A methionine in a surface loop stands out at this site on the DUF3006 domain-containing protein from Eubacteriales, beside a run of strand residues and an acidic helix. The binder is an antibody Fv. All structures and effects on binding described here come from a predictive model, not from laboratory measurement.

Target: MKQRAIVDRFEGEFIILECDDGKYIKINRANAPAMVGEGMVVWYEDDRILSIDEAETARQEYDLQKRFERLLGRRNLM

Starting Fv: VH: EVQLVQSGAEVKKPGASVKVSCKASGYIFIRSNLYWVRQAPGQGLEWIGEISPRSGNTNFNEKFKSRATLTVDTSTSTAYLELSSLRSEDTAVYYCARGALLFYWGQGTLVTVSS VL: DIQMTQSPSSLSASVGDRVTITCKASQNVYEALAWFQQKPGKAPKGLIYSADTLQSGVPSRFSGSGSGTDFTLTISSLQPEDFATYYCQQSWAYPLTFGQGTKVEIK

Backbone model:
Amino acid sequence: MKQRAIVDRFEGEFIILECDDGKYIKINRANAPAMVGEGMVVWYEDDRILSIDEAETARQEYDLQKRFERLLGRRNLM
Amino acid sequence: EVQLVQSGAEVKKPGASVKVSCKASGYIFIRSNLYWVRQAPGQGLEWIGEISPRSGNTNFNEKFKSRATLTVDTSTSTAYLELSSLRSEDTAVYYCARGALLFYWGQGTLVTVSS
Amino acid sequence: DIQMTQSPSSLSASVGDRVTITCKASQNVYEALAWFQQKPGKAPKGLIYSADTLQSGVPSRFSGSGSGTDFTLTISSLQPEDFATYYCQQSWAYPLTFGQGTKVEIK
């Protein structure tokens, strides 16, 4: 069954995914698209990353960017 | 909104180097890789390489590996492509783009190599 | 390197026609295949990613299909603004590679 996870980091030939339950799994880079990167939301099944959830990745990046901009705005207020 | 703004057109002589900039805004710079593509006049698209702003790691098309350098300046959210030992066949429009989120391209930078 | 071959290299069509462009990979790229549209003097514009997923803001007359080595871009009813050059690109393996392009022209 297809499951969602977040790319936590790379270790050698392996991609380390953080699953929704907090557990970590390893996926060999050969079983993933070339463009997979840290912080991306992905769908995986068995030992293969099937796709990047580009919409959710973009949404999470947008939320982080808005939080960052608010912090800078507060620091820069006169 | 996400924007990638590139430096202006350049005219170079064979043997020179060129450095094209790509300034990113509207997203957290270190969270997305940037890649570079070129297009010679009347020709198709050719991938040059990719850089991770977080780690500095790069992946290159072997065709360019000996002459191309990809760098980033995280303090200015800017990526750079430097291409050395220019030849006339390097005349092209050079584009930067966000890696896996291929919705965002720079406007392109024309580099003309002529004697 | 994974070679991407598009067919046809060019085609002439009329407004309202159904247009089909194919892209063949020299190796399995699974579903890591994108389609781009480019008009003269402009940067490429993404249409489809992951073989069949329509990018936000792209008209529903565009569709993609295929997996593995054989992929298709379809325009169900060609519009005047669709006359452009179309490229496929695989992102399964480095180096990333594009098809040679398919120019869609007015008949």

Numbering is sequential along each chain. Binder residues carry HC (heavy chain) or LC (light chain), and unmarked residues belong to the target. At the start, HC Tyr35 and LC Leu96 rest against Met35, LC CDR3 lies along that loop, and HC CDR3 meets the helix. Each variant is compared with the parent sequence, the best design so far.

The first variant has tyrosine in place of LC Trp92, which covers Asn31, Ala32 and Pro33 and makes a backbone hydrogen bond with Ala34. It comes out far behind in the prediction. No reliable binding arrangement emerges, suggesting that this loop needs the broad indole ring.

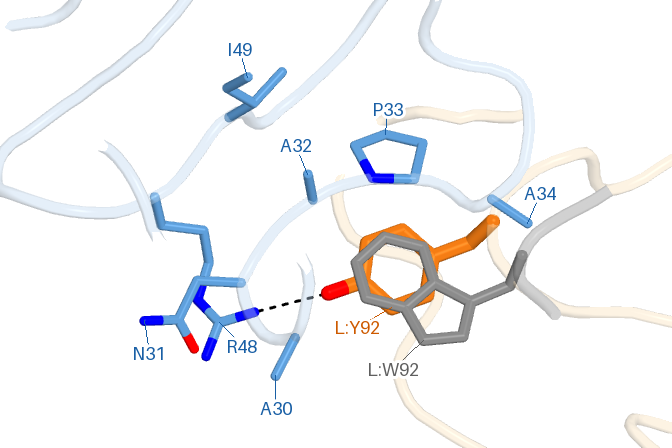
Tyrosine (new, orange) in place of LC Trp92 (old, gray), with target residues in blue, including Asn31, Pro33 and Ala34. Only one of the repeated predictions is pictured each time, with dashes for its possible hydrogen bonds; a bond that most other predictions lack is treated as absent in the text.

Next come lysine in place of HC Arg98, which forms a salt bridge with Glu61, and glutamate in place of framework LC Tyr49, which leans on Glu54. The pair comes out ahead in the prediction and becomes the parent sequence. Lysine keeps the bridge, and LC Ala32 gains a backbone bond with Leu50. The glutamate hydrogen-bonds to the backbone of Glu54 and Ala55, which may offset its closeness to the negative Asp53.

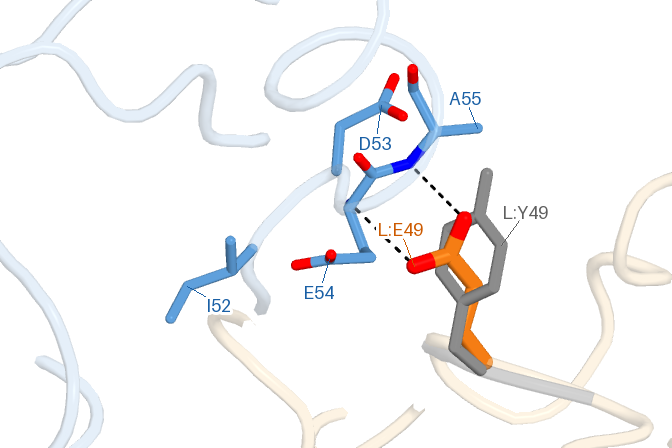
Glutamate in place of LC Tyr49 near Asp53, Glu54 and Ala55, with the old binder laid onto the new pose.

Phenylalanine is tried in place of LC Trp92, which now also reaches Arg48. In the prediction it lands far behind, with no dependable pose. Aromatic character alone seems insufficient to span the loop and Arg48.

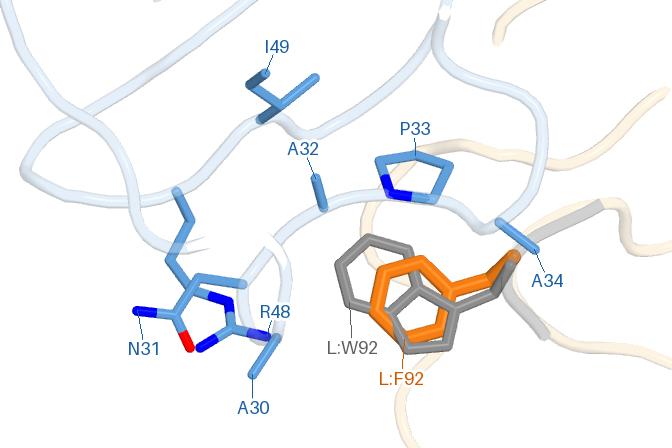
Phenylalanine in place of LC Trp92, with Asn31, Pro33, Ala34 and Arg48.

Phenylalanine in place of LC Tyr94 alters a ring resting on Ala34. The prediction comes out about level, so the parent sequence stays. The new ring touches Ala34 and Met35, and the hydroxyl appears dispensable.

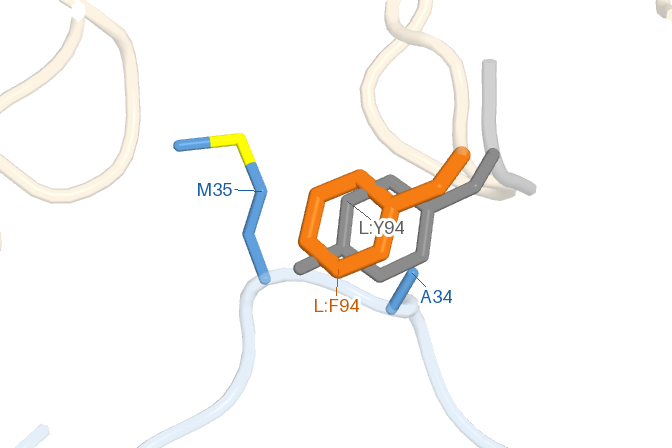
Phenylalanine in place of LC Tyr94, beside Ala34 and Met35.

Another variant puts phenylalanine in place of LC Leu33, a CDR1 residue with no persistent target contact. It comes out far ahead in the prediction and is carried forward. Phenylalanine has no such contact either, so the interface does not explain the gain. It may support CDR1 from within the antibody.

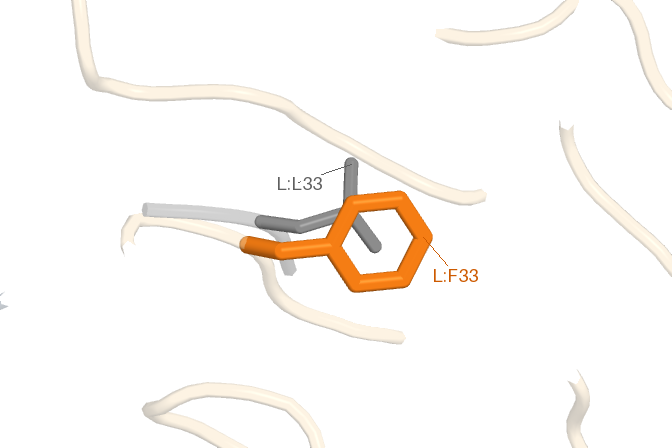
Phenylalanine in place of LC Leu33, with no target residue close enough to draw.

Three substitutions follow together: phenylalanine in place of HC Gly26, which grazes Gln65; threonine in place of LC Ser50, hydrogen-bonded to Ser51; and leucine in place of LC Ser91, which brushes Pro33, Ala34 and Met35. The prediction puts this variant far behind. Leucine engages Ala34 and Met35, and HC Arg54 pairs with Glu38, but threonine loses the Ser51 bond and phenylalanine adds nothing. LC Glu31 also stops packing against Leu50, and LC Tyr94 against Met35. Added bulk may unsettle the fit, though no single substitution can be blamed.

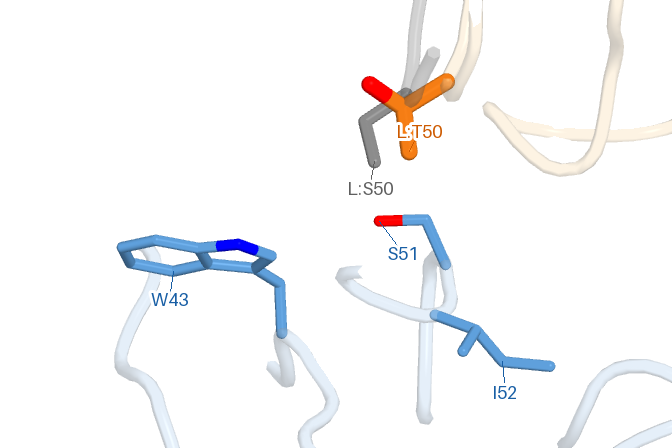
Threonine in place of LC Ser50, near Trp43, Ser51 and Ile52.

Proline in place of LC Ser50, the partner of Ser51, is combined with isoleucine in place of LC Tyr30, which hydrogen-bonds to Arg48 and lies against it and Leu50. Together they fall far behind in the prediction. Proline makes no lasting contact and isoleucine reaches only Leu50. LC Ala32 loses its backbone bond and LC Trp92 leaves Arg48, so the grip on the strand probably loosens.

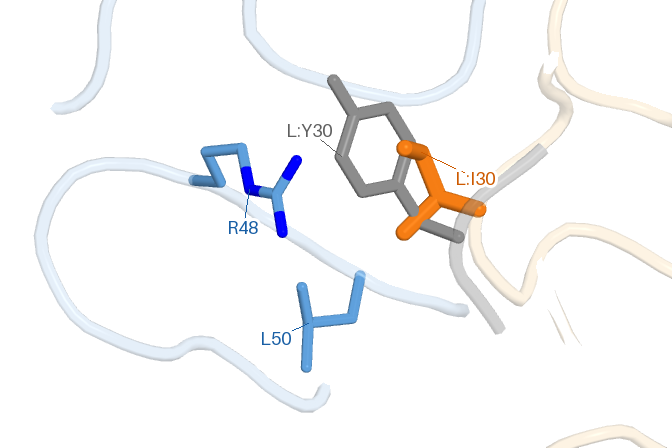
Isoleucine in place of LC Tyr30, with Arg48 and Leu50.

In HC CDR3, aspartate goes in place of HC Gly99, which skims Glu54, and glutamate in place of HC Tyr104, which rests on Ala58. This variant comes out behind in the prediction. Aspartate gains nothing, the Ala58 contact disappears, and HC Arg31 leaves Leu64. Extra negative charge without a bonding partner likely suits the acidic helix poorly.

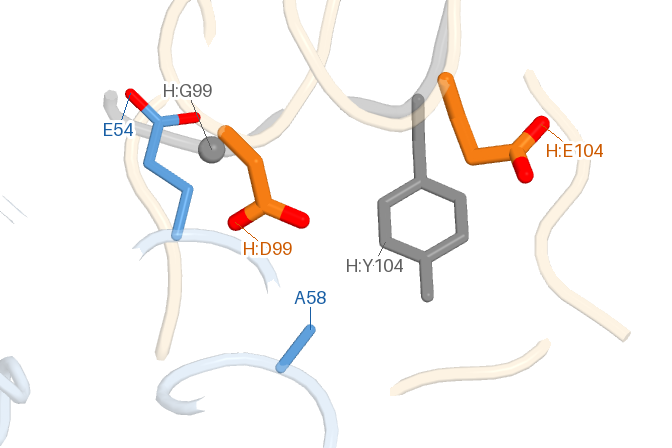
Aspartate in place of HC Gly99 and glutamate in place of HC Tyr104, near Glu54 and Ala58.

Tyrosine returns in place of LC Glu49, which bonds to the backbone of Glu54 and Ala55. The reversal ends up behind in the prediction. Tyrosine hydrogen-bonds to Asp53 and packs along the helix start, but the backbone bonds are gone. Free NH groups at the beginning of a helix welcome a carboxylate, which plausibly explains the preference for glutamate.

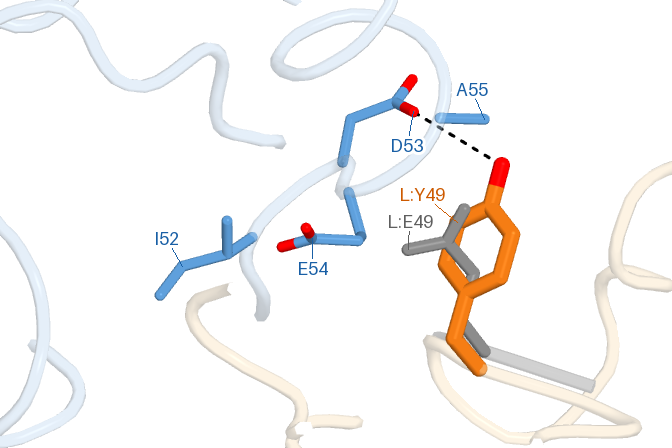
Tyrosine in place of LC Glu49, beside Asp53, Glu54 and Ala55.

Leucine in place of HC Gly26, at the edge of Gln65, accompanies asparagine in place of LC Glu31, which pairs with Lys2 and holds Leu50 by packing and a backbone bond. The prediction places them behind. Leucine gains a backbone bond to Gln65 and asparagine keeps Leu50, but the salt bridge vanishes, as do the HC Arg31 contact with Leu64 and the HC Ala100 bond to Glu54. The lost charge pair is one possible cause.

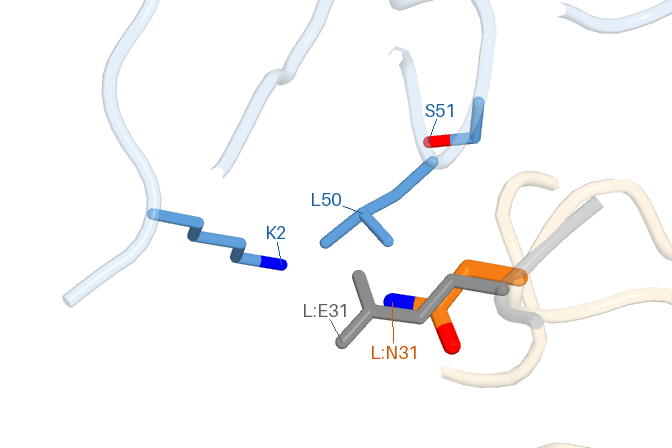
Asparagine in place of LC Glu31, with Lys2, Leu50 and Ser51.

Arginine in place of HC Lys98, the partner of Glu61, is paired with tyrosine in place of LC Glu49 at the helix start. This comes out behind in the prediction. The salt bridge survives and LC Ser91 gains a backbone bond with Ala34, but the helix backbone bonds and the HC Ala100 bond to Glu54 are lost. Since tyrosine alone also trails, arginine need not be at fault.

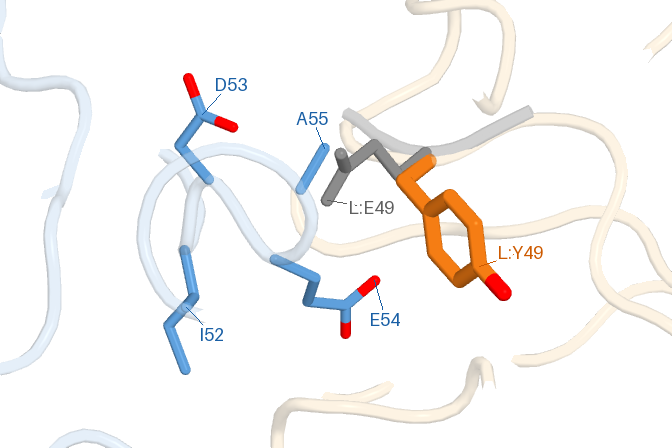
Tyrosine in place of LC Glu49, shown with Ile52, Asp53, Glu54 and Ala55.

Those same two substitutions are joined by glutamate in place of HC Phe103, which lies against Glu54. Now the prediction is far behind, and no trustworthy pose is found. The extra decline points to the new glutamate, which removes a ring and may repel Glu54.

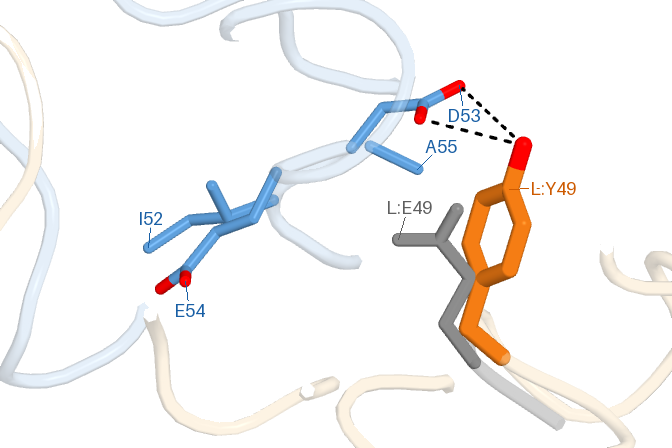
Tyrosine in place of LC Glu49, near target residues Ile52 to Ala55.

Two aromatics change at once, with aspartate in place of LC Tyr30, on Arg48 and Leu50, and glutamine in place of LC Trp92, on the loop and Arg48. The result comes out far behind in the prediction. Aspartate forms a salt bridge with Arg48 and still touches Leu50, while glutamine retains only the Ala34 backbone bond. The charge pair apparently cannot make up for the lost ring surfaces.

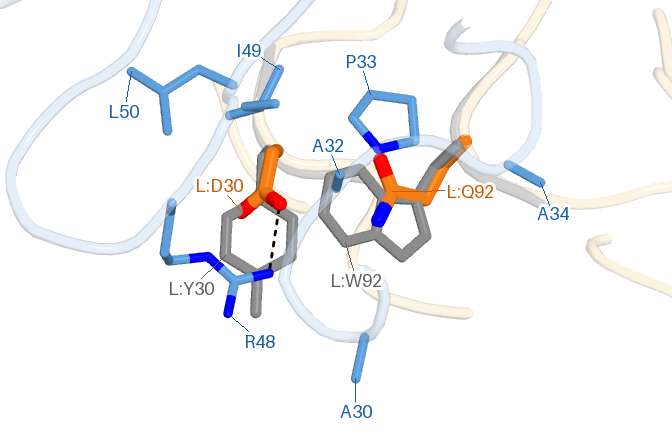
Glutamine in place of LC Trp92 and aspartate in place of LC Tyr30, with Pro33, Ala34, Arg48 and Leu50.

Valine in place of HC Phe103 puts a smaller hydrophobic group next to Glu54. It finishes behind in the prediction. The contact persists, so the contacts alone give no explanation, though the ring may fill the space better.

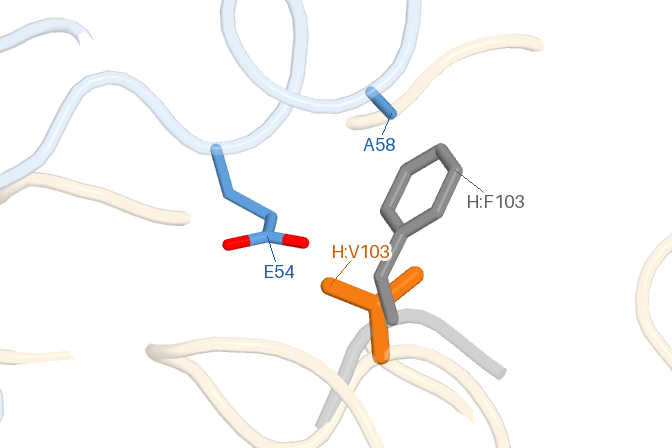
Valine in place of HC Phe103, near Glu54 and Ala58.

One variant combines glutamine in place of HC Gly26, near Gln65; histidine in place of HC Lys98, bridged to Glu61; and leucine in place of HC Ala100, whose backbone bonds to Glu54. It comes out roughly even in the prediction and is not kept. The bridge goes, but leucine reaches Met40, Thr57 and Ala58, HC Gln26 and HC Tyr27 engage Gln65, and HC Arg31 shifts from Leu64 to Gly39. Gains and losses seem to cancel.

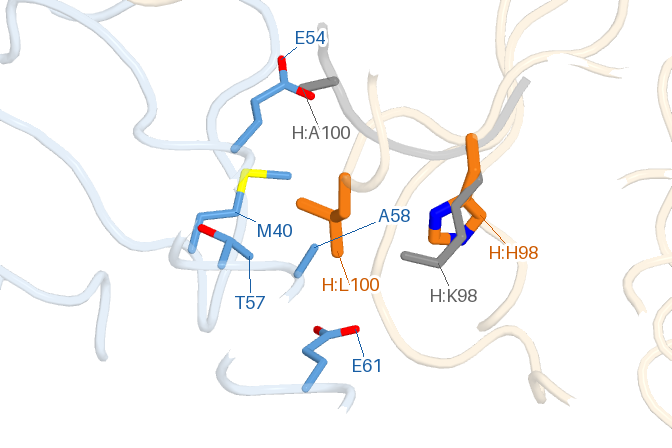
Leucine in place of HC Ala100 and histidine in place of HC Lys98, near Met40, Thr57, Ala58 and Glu61, with the old binder laid onto the new pose.

Asparagine in place of LC Ala32, backbone-bonded to Leu50, comes with tyrosine in place of LC Glu49, which caps the helix. The prediction leaves this pair far behind, a larger drop than for tyrosine alone. Asparagine touches Pro33 and bonds to the Leu50 backbone, but the main-chain pairing is lost and LC Tyr30 and LC Glu31 let go of Leu50. The larger side chain probably pries CDR1 off the strand.

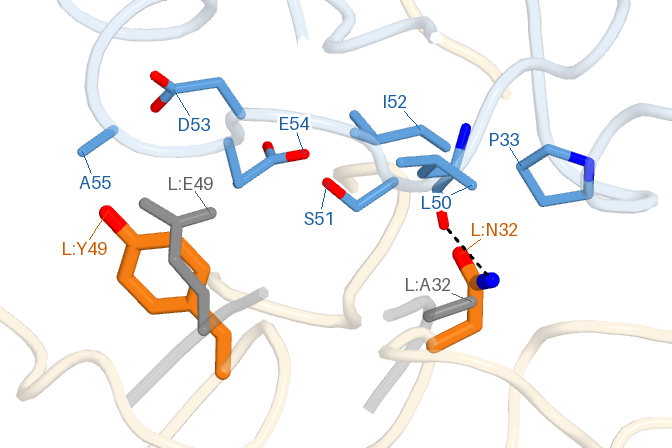
Tyrosine in place of LC Glu49 and asparagine in place of LC Ala32, with Pro33, Leu50, Glu54 and Ala55.

Glycine in place of LC Ala32, opposite Leu50, is tried with threonine in place of LC Tyr94, which covers Ala34 and Met35. They come out behind in the prediction. Glycine preserves the backbone bond and HC Glu50 picks up Met35, but threonine hardly reaches the loop. Either lost ring packing or added flexibility could be responsible.

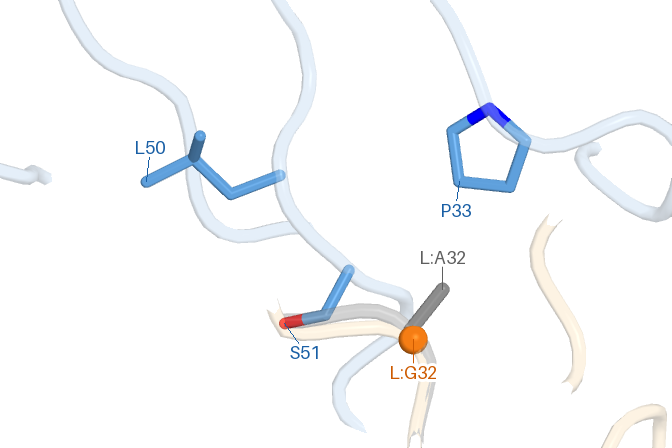
Glycine in place of LC Ala32, near Pro33, Leu50 and Ser51.

Tyrosine in place of HC Leu101, which rests on Glu54, is combined with tryptophan in place of LC Tyr30, on Arg48 and Leu50, and serine in place of LC Ala32, paired with Leu50. The trio comes out ahead in the prediction and is kept. Tyrosine adds packing and a hydrogen bond at Ile52, while tryptophan covers Arg48 and Leu50 without the old hydrogen bond. Serine keeps the pairing, adds another bond to the Leu50 backbone and touches Pro33. HC Ala100 packs against Glu54 as HC Phe103 leaves it. Fuller engagement of the strand is the likely benefit, though the credit cannot be divided.

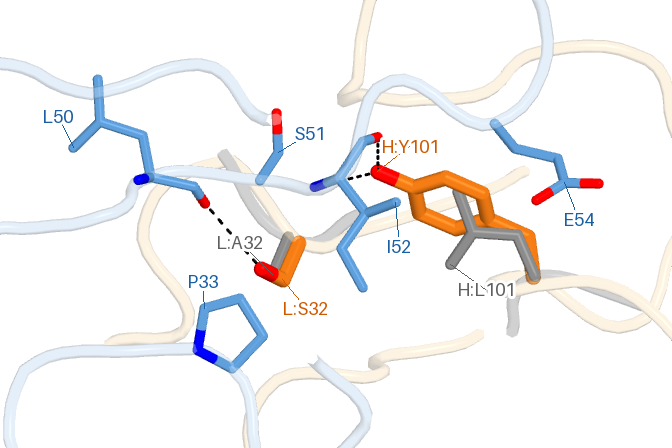
Serine in place of LC Ala32 and tyrosine in place of HC Leu101, with Pro33, Leu50, Ile52 and Glu54.

This variant is the best overall, far ahead of the start in the prediction and with a confidently modelled interface. It carries HC Lys98, HC Tyr101, LC Trp30, LC Ser32, LC Phe33 and LC Glu49.

Final Fv: VH: EVQLVQSGAEVKKPGASVKVSCKASGYIFIRSNLYWVRQAPGQGLEWIGEISPRSGNTNFNEKFKSRATLTVDTSTSTAYLELSSLRSEDTAVYYCAKGAYLFYWGQGTLVTVSS VL: DIQMTQSPSSLSASVGDRVTITCKASQNVWESFAWFQQKPGKAPKGLIESADTLQSGVPSRFSGSGSGTDFTLTISSLQPEDFATYYCQQSWAYPLTFGQGTKVEIK

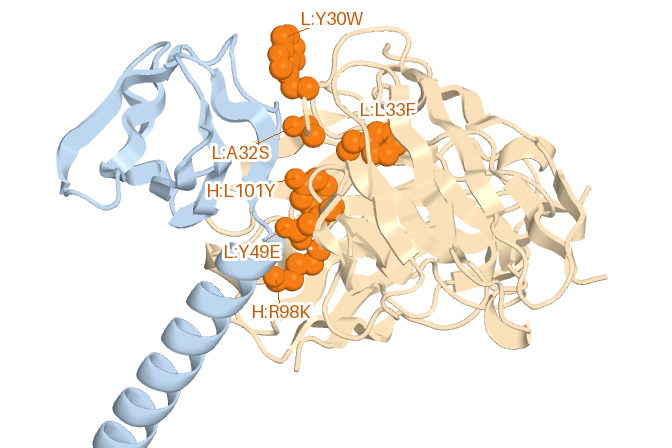
The whole final complex, with the target pale blue, the binder pale orange and side chains that differ from the start as orange spheres.

On the target's loop, the predictions favor tryptophan at LC 92, an aromatic ring at LC 94 and nonpolar contacts around Met35. Along the strand, the better designs have a large aromatic at LC 30, glutamate at LC 31 facing Lys2, alanine or serine at LC 32 pairing with Leu50, and serine at LC 50 for Ser51. The best adds tyrosine at HC 101 against Ile52. At the helix, the predictions favor glutamate at LC 49 and phenylalanine at HC 103, while the HC 98 salt bridge to Glu61 appears replaceable by other contacts. Phenylalanine at LC 33 helps without a lasting target contact. The changes to avoid, on these predictions, are shrinking the interface aromatics, crowding the Leu50 backbone and adding unpartnered negative charge to HC CDR3.